The target was a DUF3997 domain-containing protein from Bacteroidota, possibly just one domain of it: MDKIVVMKTIKFYVSTSLLIALILQSCSSDYTKNLGNGYFYRFEASDLRDIHSENANGGEIPADVVSYDFDDDFIIAKQKPKLPQDPLYDKDYKYNRGDKEFYYWLIVKNENLVLGPLSLEEFNNQKIKYKIPNSLTLK

The starting binder was a 115-residue nanobody, numbered here sequentially along the chain, as is the target: QVQLQESGGGLVQAGGSLRLSCAVSGIIDTIALMYWYRQAPGKQRELVAIIRKDGRINYADSAKGRFTISRDNTKNTVYLQMDNLKPEDTAVYYCNAVTPYGTYWGQGTQVTVSS

The site combined strand residues of the target, including Thr32, Asn34, Phe40, Arg42 and Glu44, with loops carrying Asp30, Glu54, Glu60 and the stretch from Pro87 to Asp90. The nanobody's CDR3 lay along target Thr32, while its CDR2 faced target Leu88 and Asp90. All structures and binding effects here came from model predictions, and none is an experimental finding.

We began in CDR3 with Gly102→Lys, which was predicted to be tolerated, with no real change from the starting design. Glycine hydrogen-bonded to target Thr32 through its backbone, and lysine did the same. A backbone bond can survive a change of side chain, and lysine added no contact of its own, so the start remained the running best.

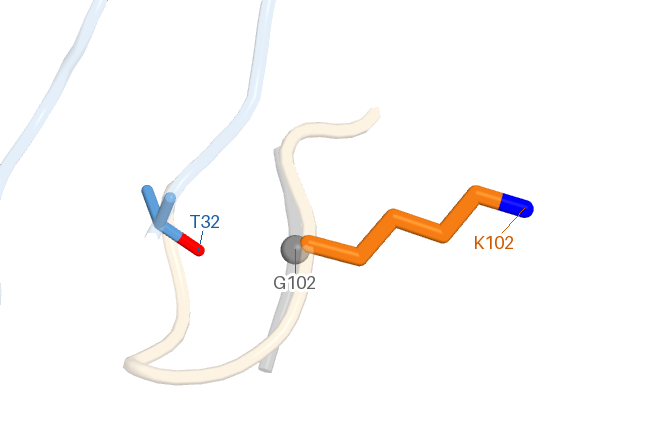
Gly102→Lys beside target Thr32, with the old side chain gray, the new one orange and target residues blue, as in all close-ups. Each close-up shows one of several predicted models, with close polar atoms joined by dashes; the text counts only contacts that most of the models share.

In CDR2, Arg52→Asn was predicted to impair binding. The arginine had formed salt bridges with target Glu60 and Asp90 and a hydrogen bond to the backbone of target Leu88. Asparagine is too short and uncharged to reproduce that arrangement, but the candidate could not be placed reliably, so its contacts were unknown.

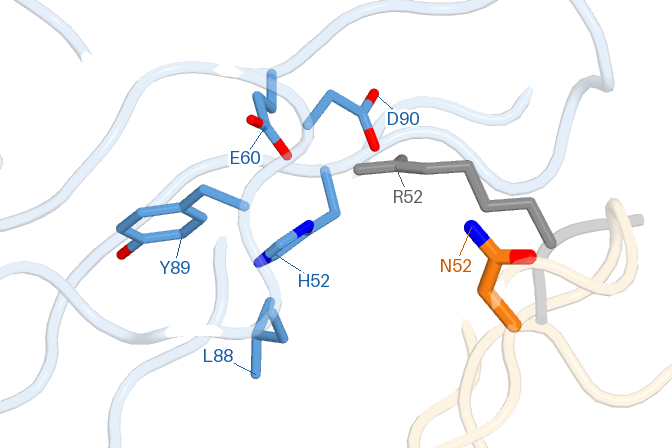
Arg52→Asn with target Glu60, Leu88 and Asp90.

Arg52→Tyr was strongly disfavored by the calculation, again without a trustworthy pose. It gave up the same salt bridges, and a rigid ring may have fitted poorly where a flexible chain had been. Arginine stayed.

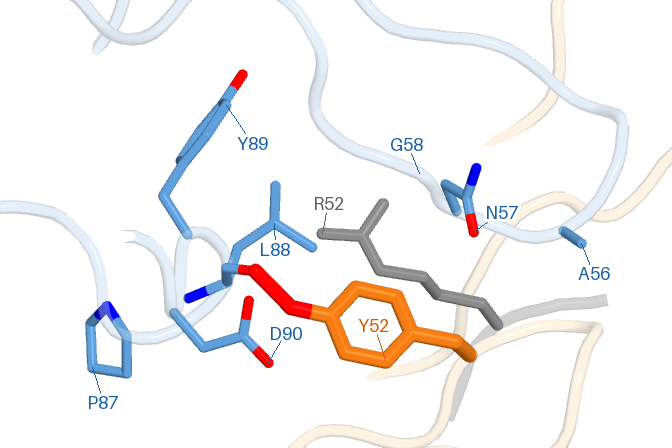
Arg52→Tyr near target Asn57, Leu88 and Asp90.

Back in CDR3, Pro100→Tyr was predicted to be highly damaging. Proline had rested against target Asn34 and Phe40, with its backbone hydrogen-bonded to target Thr32. The candidate had no dependable placement; plausibly the loop needed proline's compact, constrained shape.

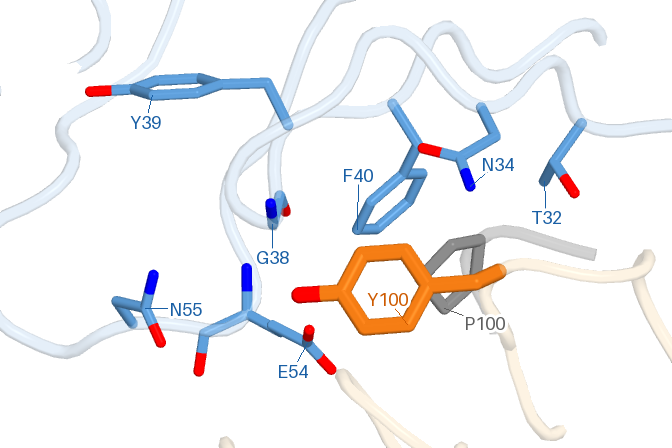
Pro100→Tyr, laid onto the earlier design's pose, with target Thr32, Asn34 and Phe40.

Next door, the calculation disfavored Tyr101→Arg. Tyrosine's contact had been a backbone hydrogen bond to target Thr32, which arginine could in principle also make. With the new pose uncertain, the contacts did not explain the loss.

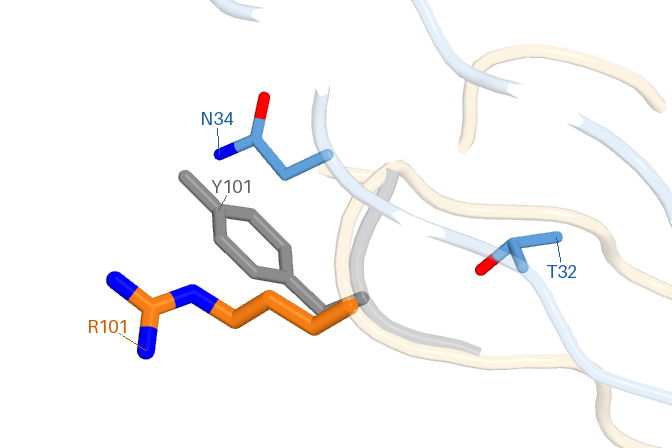
Tyr101→Arg beside target Thr32 and Asn34.

The candidate Arg52→Leu was predicted to be tolerated, about level with the running best. Leucine traded arginine's polar bonds for contact with target Asn57 and Leu88, while binder Ile50 and Asn58 picked up target Pro87. These gains may have offset the lost salt bridges, so positive charge was apparently not essential in this background. The mutation was not carried forward.

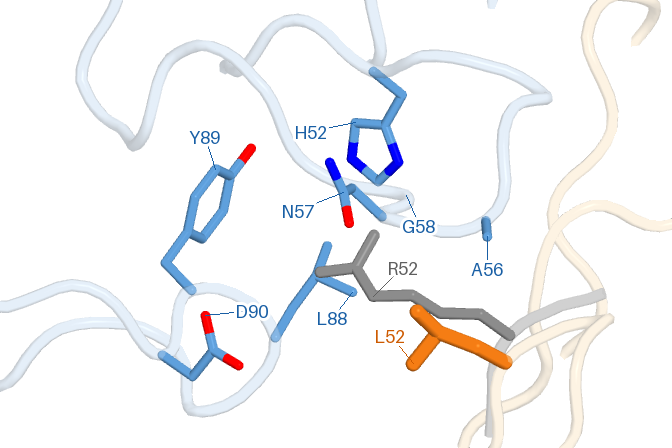
Arg52→Leu among target Asn57, Leu88 and Asp90.

Thr103→Ser, in CDR3, left predicted binding essentially unchanged. Threonine had only grazed target Asp30, Tyr31 and Thr32, and serine settled against Asp30. Swapping one small hydroxyl side chain for another seemed to matter little, and threonine was retained.

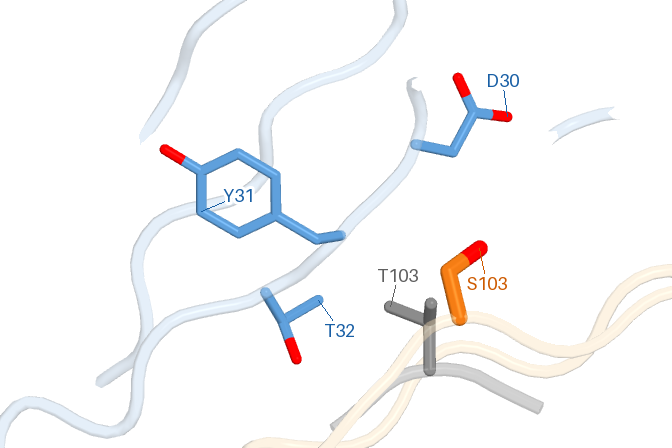
Thr103→Ser with target Asp30, Tyr31 and Thr32.

The calculation was similarly indifferent to Arg56→His in CDR2. The salt bridge to target Asp90 gave way to contact with target Ala56, and binder Arg52 moved its hydrogen bond from the backbone of target Leu88 to that of Ser53. The bridge thus looked replaceable, but the running best stood.

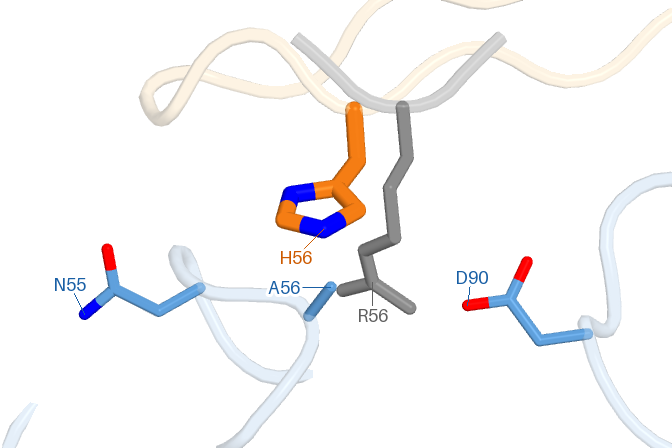
Arg56→His near target Ala56 and Asp90.

Pro100→Asn was predicted to impair binding severely. No reliable pose emerged to show what became of proline's contacts with target Thr32, Asn34 and Phe40. Since a small polar residue fared as poorly as a large aromatic one, the likely requirement was proline itself, whose ring both restrains the backbone and offers a nonpolar surface.

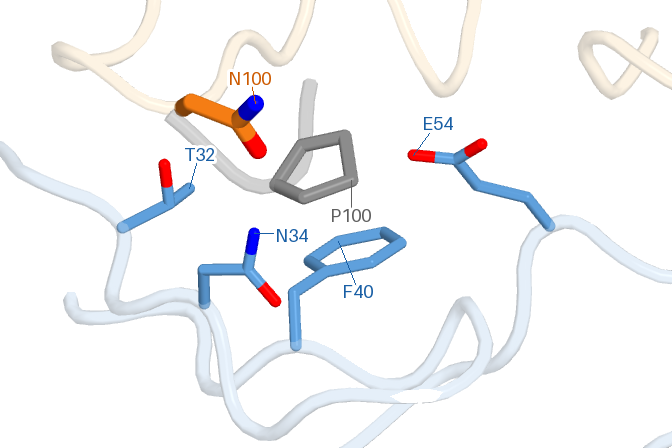
Pro100→Asn with target Thr32, Asn34 and Phe40.

At the base of CDR3, Asn96→Arg was predicted to improve binding. Asparagine had scarcely reached target Glu44, whereas the longer, positively charged arginine formed salt bridges with both Glu44 and Asp30. That pairing apparently outweighed the nearby like charge of target Arg42. Elsewhere, binder Asn58 gained a hydrogen bond to the backbone of target Pro87. This candidate became the running best.

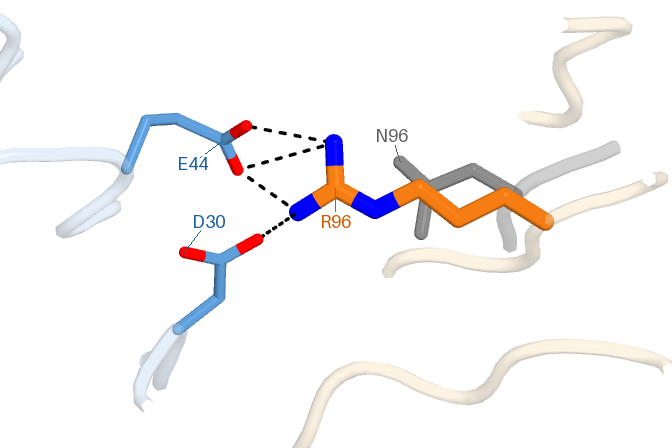
Arg96 replacing Asn96, with target Asp30 and Glu44.

On that background, the CDR2 mutation Asn58→Tyr was favored by the calculation. Tyrosine gave up the hydrogen bond to target Pro87 but kept contact with Pro87 and Leu88, nonpolar residues well suited to an aromatic ring. The pose also shifted: binder Arg56 reached target Leu88 and the backbone of Tyr89, while binder Lys53 lost its salt bridge to target Glu54. The gain may have come from both the ring and the rearrangement, and Tyr58 joined Arg96 in the running best.

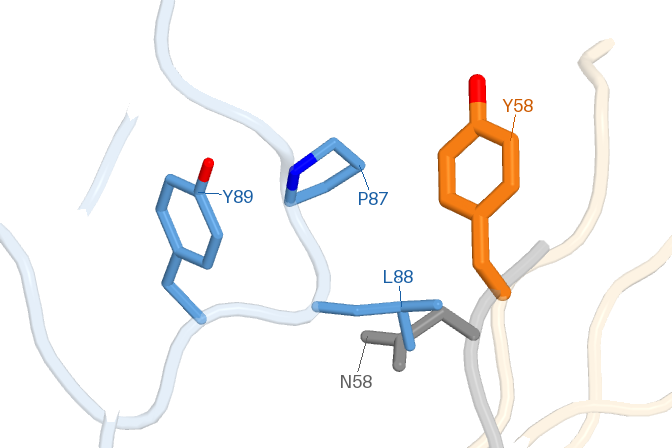
Asn58→Tyr against target Pro87, Leu88 and Tyr89.

Adding Thr103→Ile was predicted to be advantageous. Where threonine now just brushed target Asp30 and Tyr31, isoleucine lay against Asp30, Tyr31 and Thr32. A larger nonpolar side chain probably covered surface that neither threonine nor serine could fill. This mutation was carried forward too.

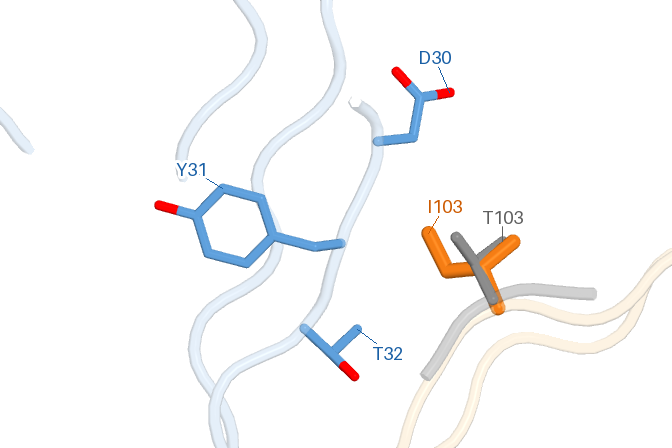
Thr103→Ile along target Asp30, Tyr31 and Thr32.

Arg52→Leu, now made on the running best with its three mutations, was predicted to be very damaging. Leucine touched target Gly58 and Leu88 but lacked arginine's salt bridge to Asp90 and hydrogen bond to the Leu88 backbone. Binder Arg56 also let go of target Leu88 and Tyr89. The same mutation had been neutral earlier, which suggested that the shifted interface relied more on Arg52. A mutation's tolerance in one background need not transfer to another.

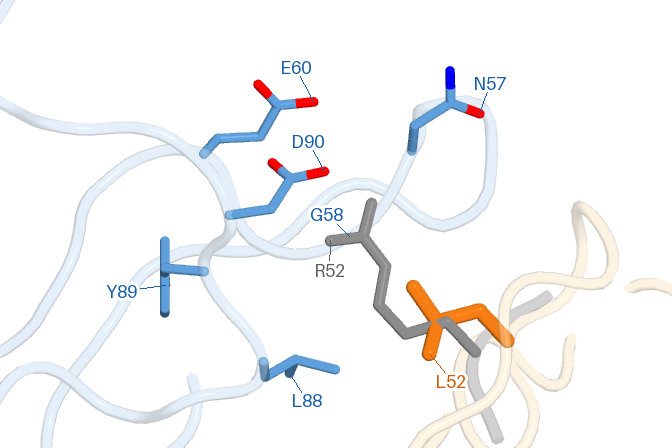
Arg52→Leu with target Gly58, Leu88 and Asp90.

The calculation strongly disfavored Ile50→Leu, also in CDR2. Both side chains contacted target Leu88, and binder Arg56 even gained a hydrogen bond to that residue's backbone. The contacts offered no explanation, though isoleucine's branching close to the backbone may have mattered for fit. Isoleucine was kept.

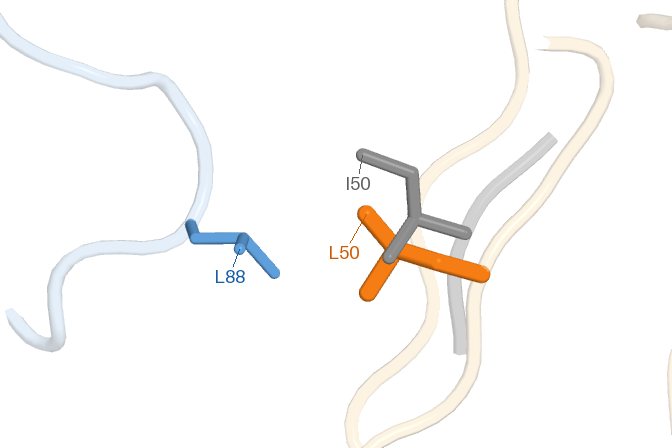
Ile50→Leu beside target Leu88.

Tyr58→Gln was predicted to impair binding relative to the running best. Tyrosine had sat against target Pro87 and Leu88, which glutamine only skimmed. Binder Arg52 lost its salt bridge to target Asp90, and binder Arg56 its contacts with target Leu88 and Tyr89. Tyrosine had now surpassed both amide side chains, suggesting that its ring helped seat CDR2 on this loop.

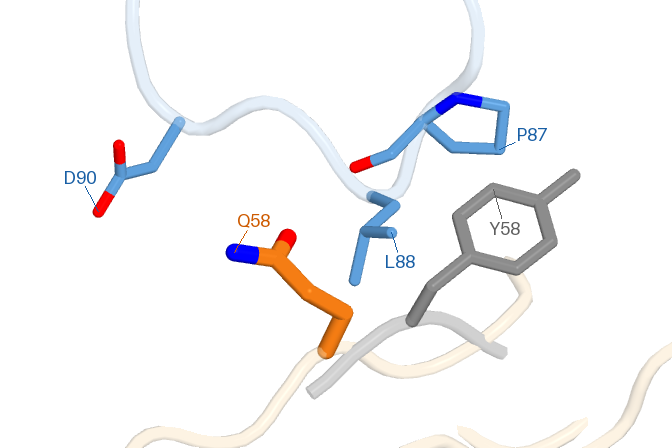
Tyr58→Gln near target Pro87, Leu88 and Asp90.

The best design overall therefore carried Asn58→Tyr + Asn96→Arg + Thr103→Ile. It was strongly favored over the start by the calculation, although its modelled interface was only moderately certain.

Its sequence was: QVQLQESGGGLVQAGGSLRLSCAVSGIIDTIALMYWYRQAPGKQRELVAIIRKDGRIYYADSAKGRFTISRDNTKNTVYLQMDNLKPEDTAVYYCRAVTPYGIYWGQGTQVTVSS

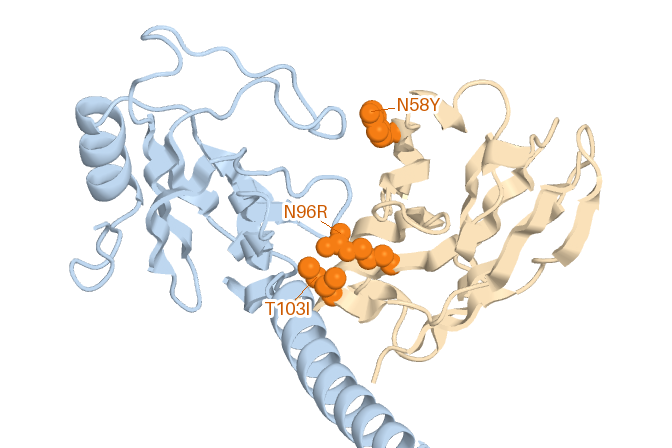
The final complex, with the target pale blue, the binder pale orange and the side chains that differ from the start as orange spheres.

So what did this target want from a binder? In CDR3, the predictions favored a long, positive side chain at 96 to pair with target Asp30 and Glu44, and a nonpolar isoleucine at 103 to cover target Asp30 through Thr32. Between them, they favored keeping Tyr101 and Pro100, the latter against target Asn34 and Phe40, in a loop that held target Thr32 through its backbone.

In CDR2, the predictions favored an aromatic ring at 58 against target Pro87 and Leu88, isoleucine at 50 beside Leu88, and arginine at 52 to reach Asp90 and the Leu88 backbone. Lysine at 102 and histidine at 56 made little difference in the starting design. The changes to avoid, on these predictions, were replacing Pro100, putting arginine at 101 or a polar amide at 58, swapping Ile50 even for leucine, and giving up Arg52, especially in the improved design.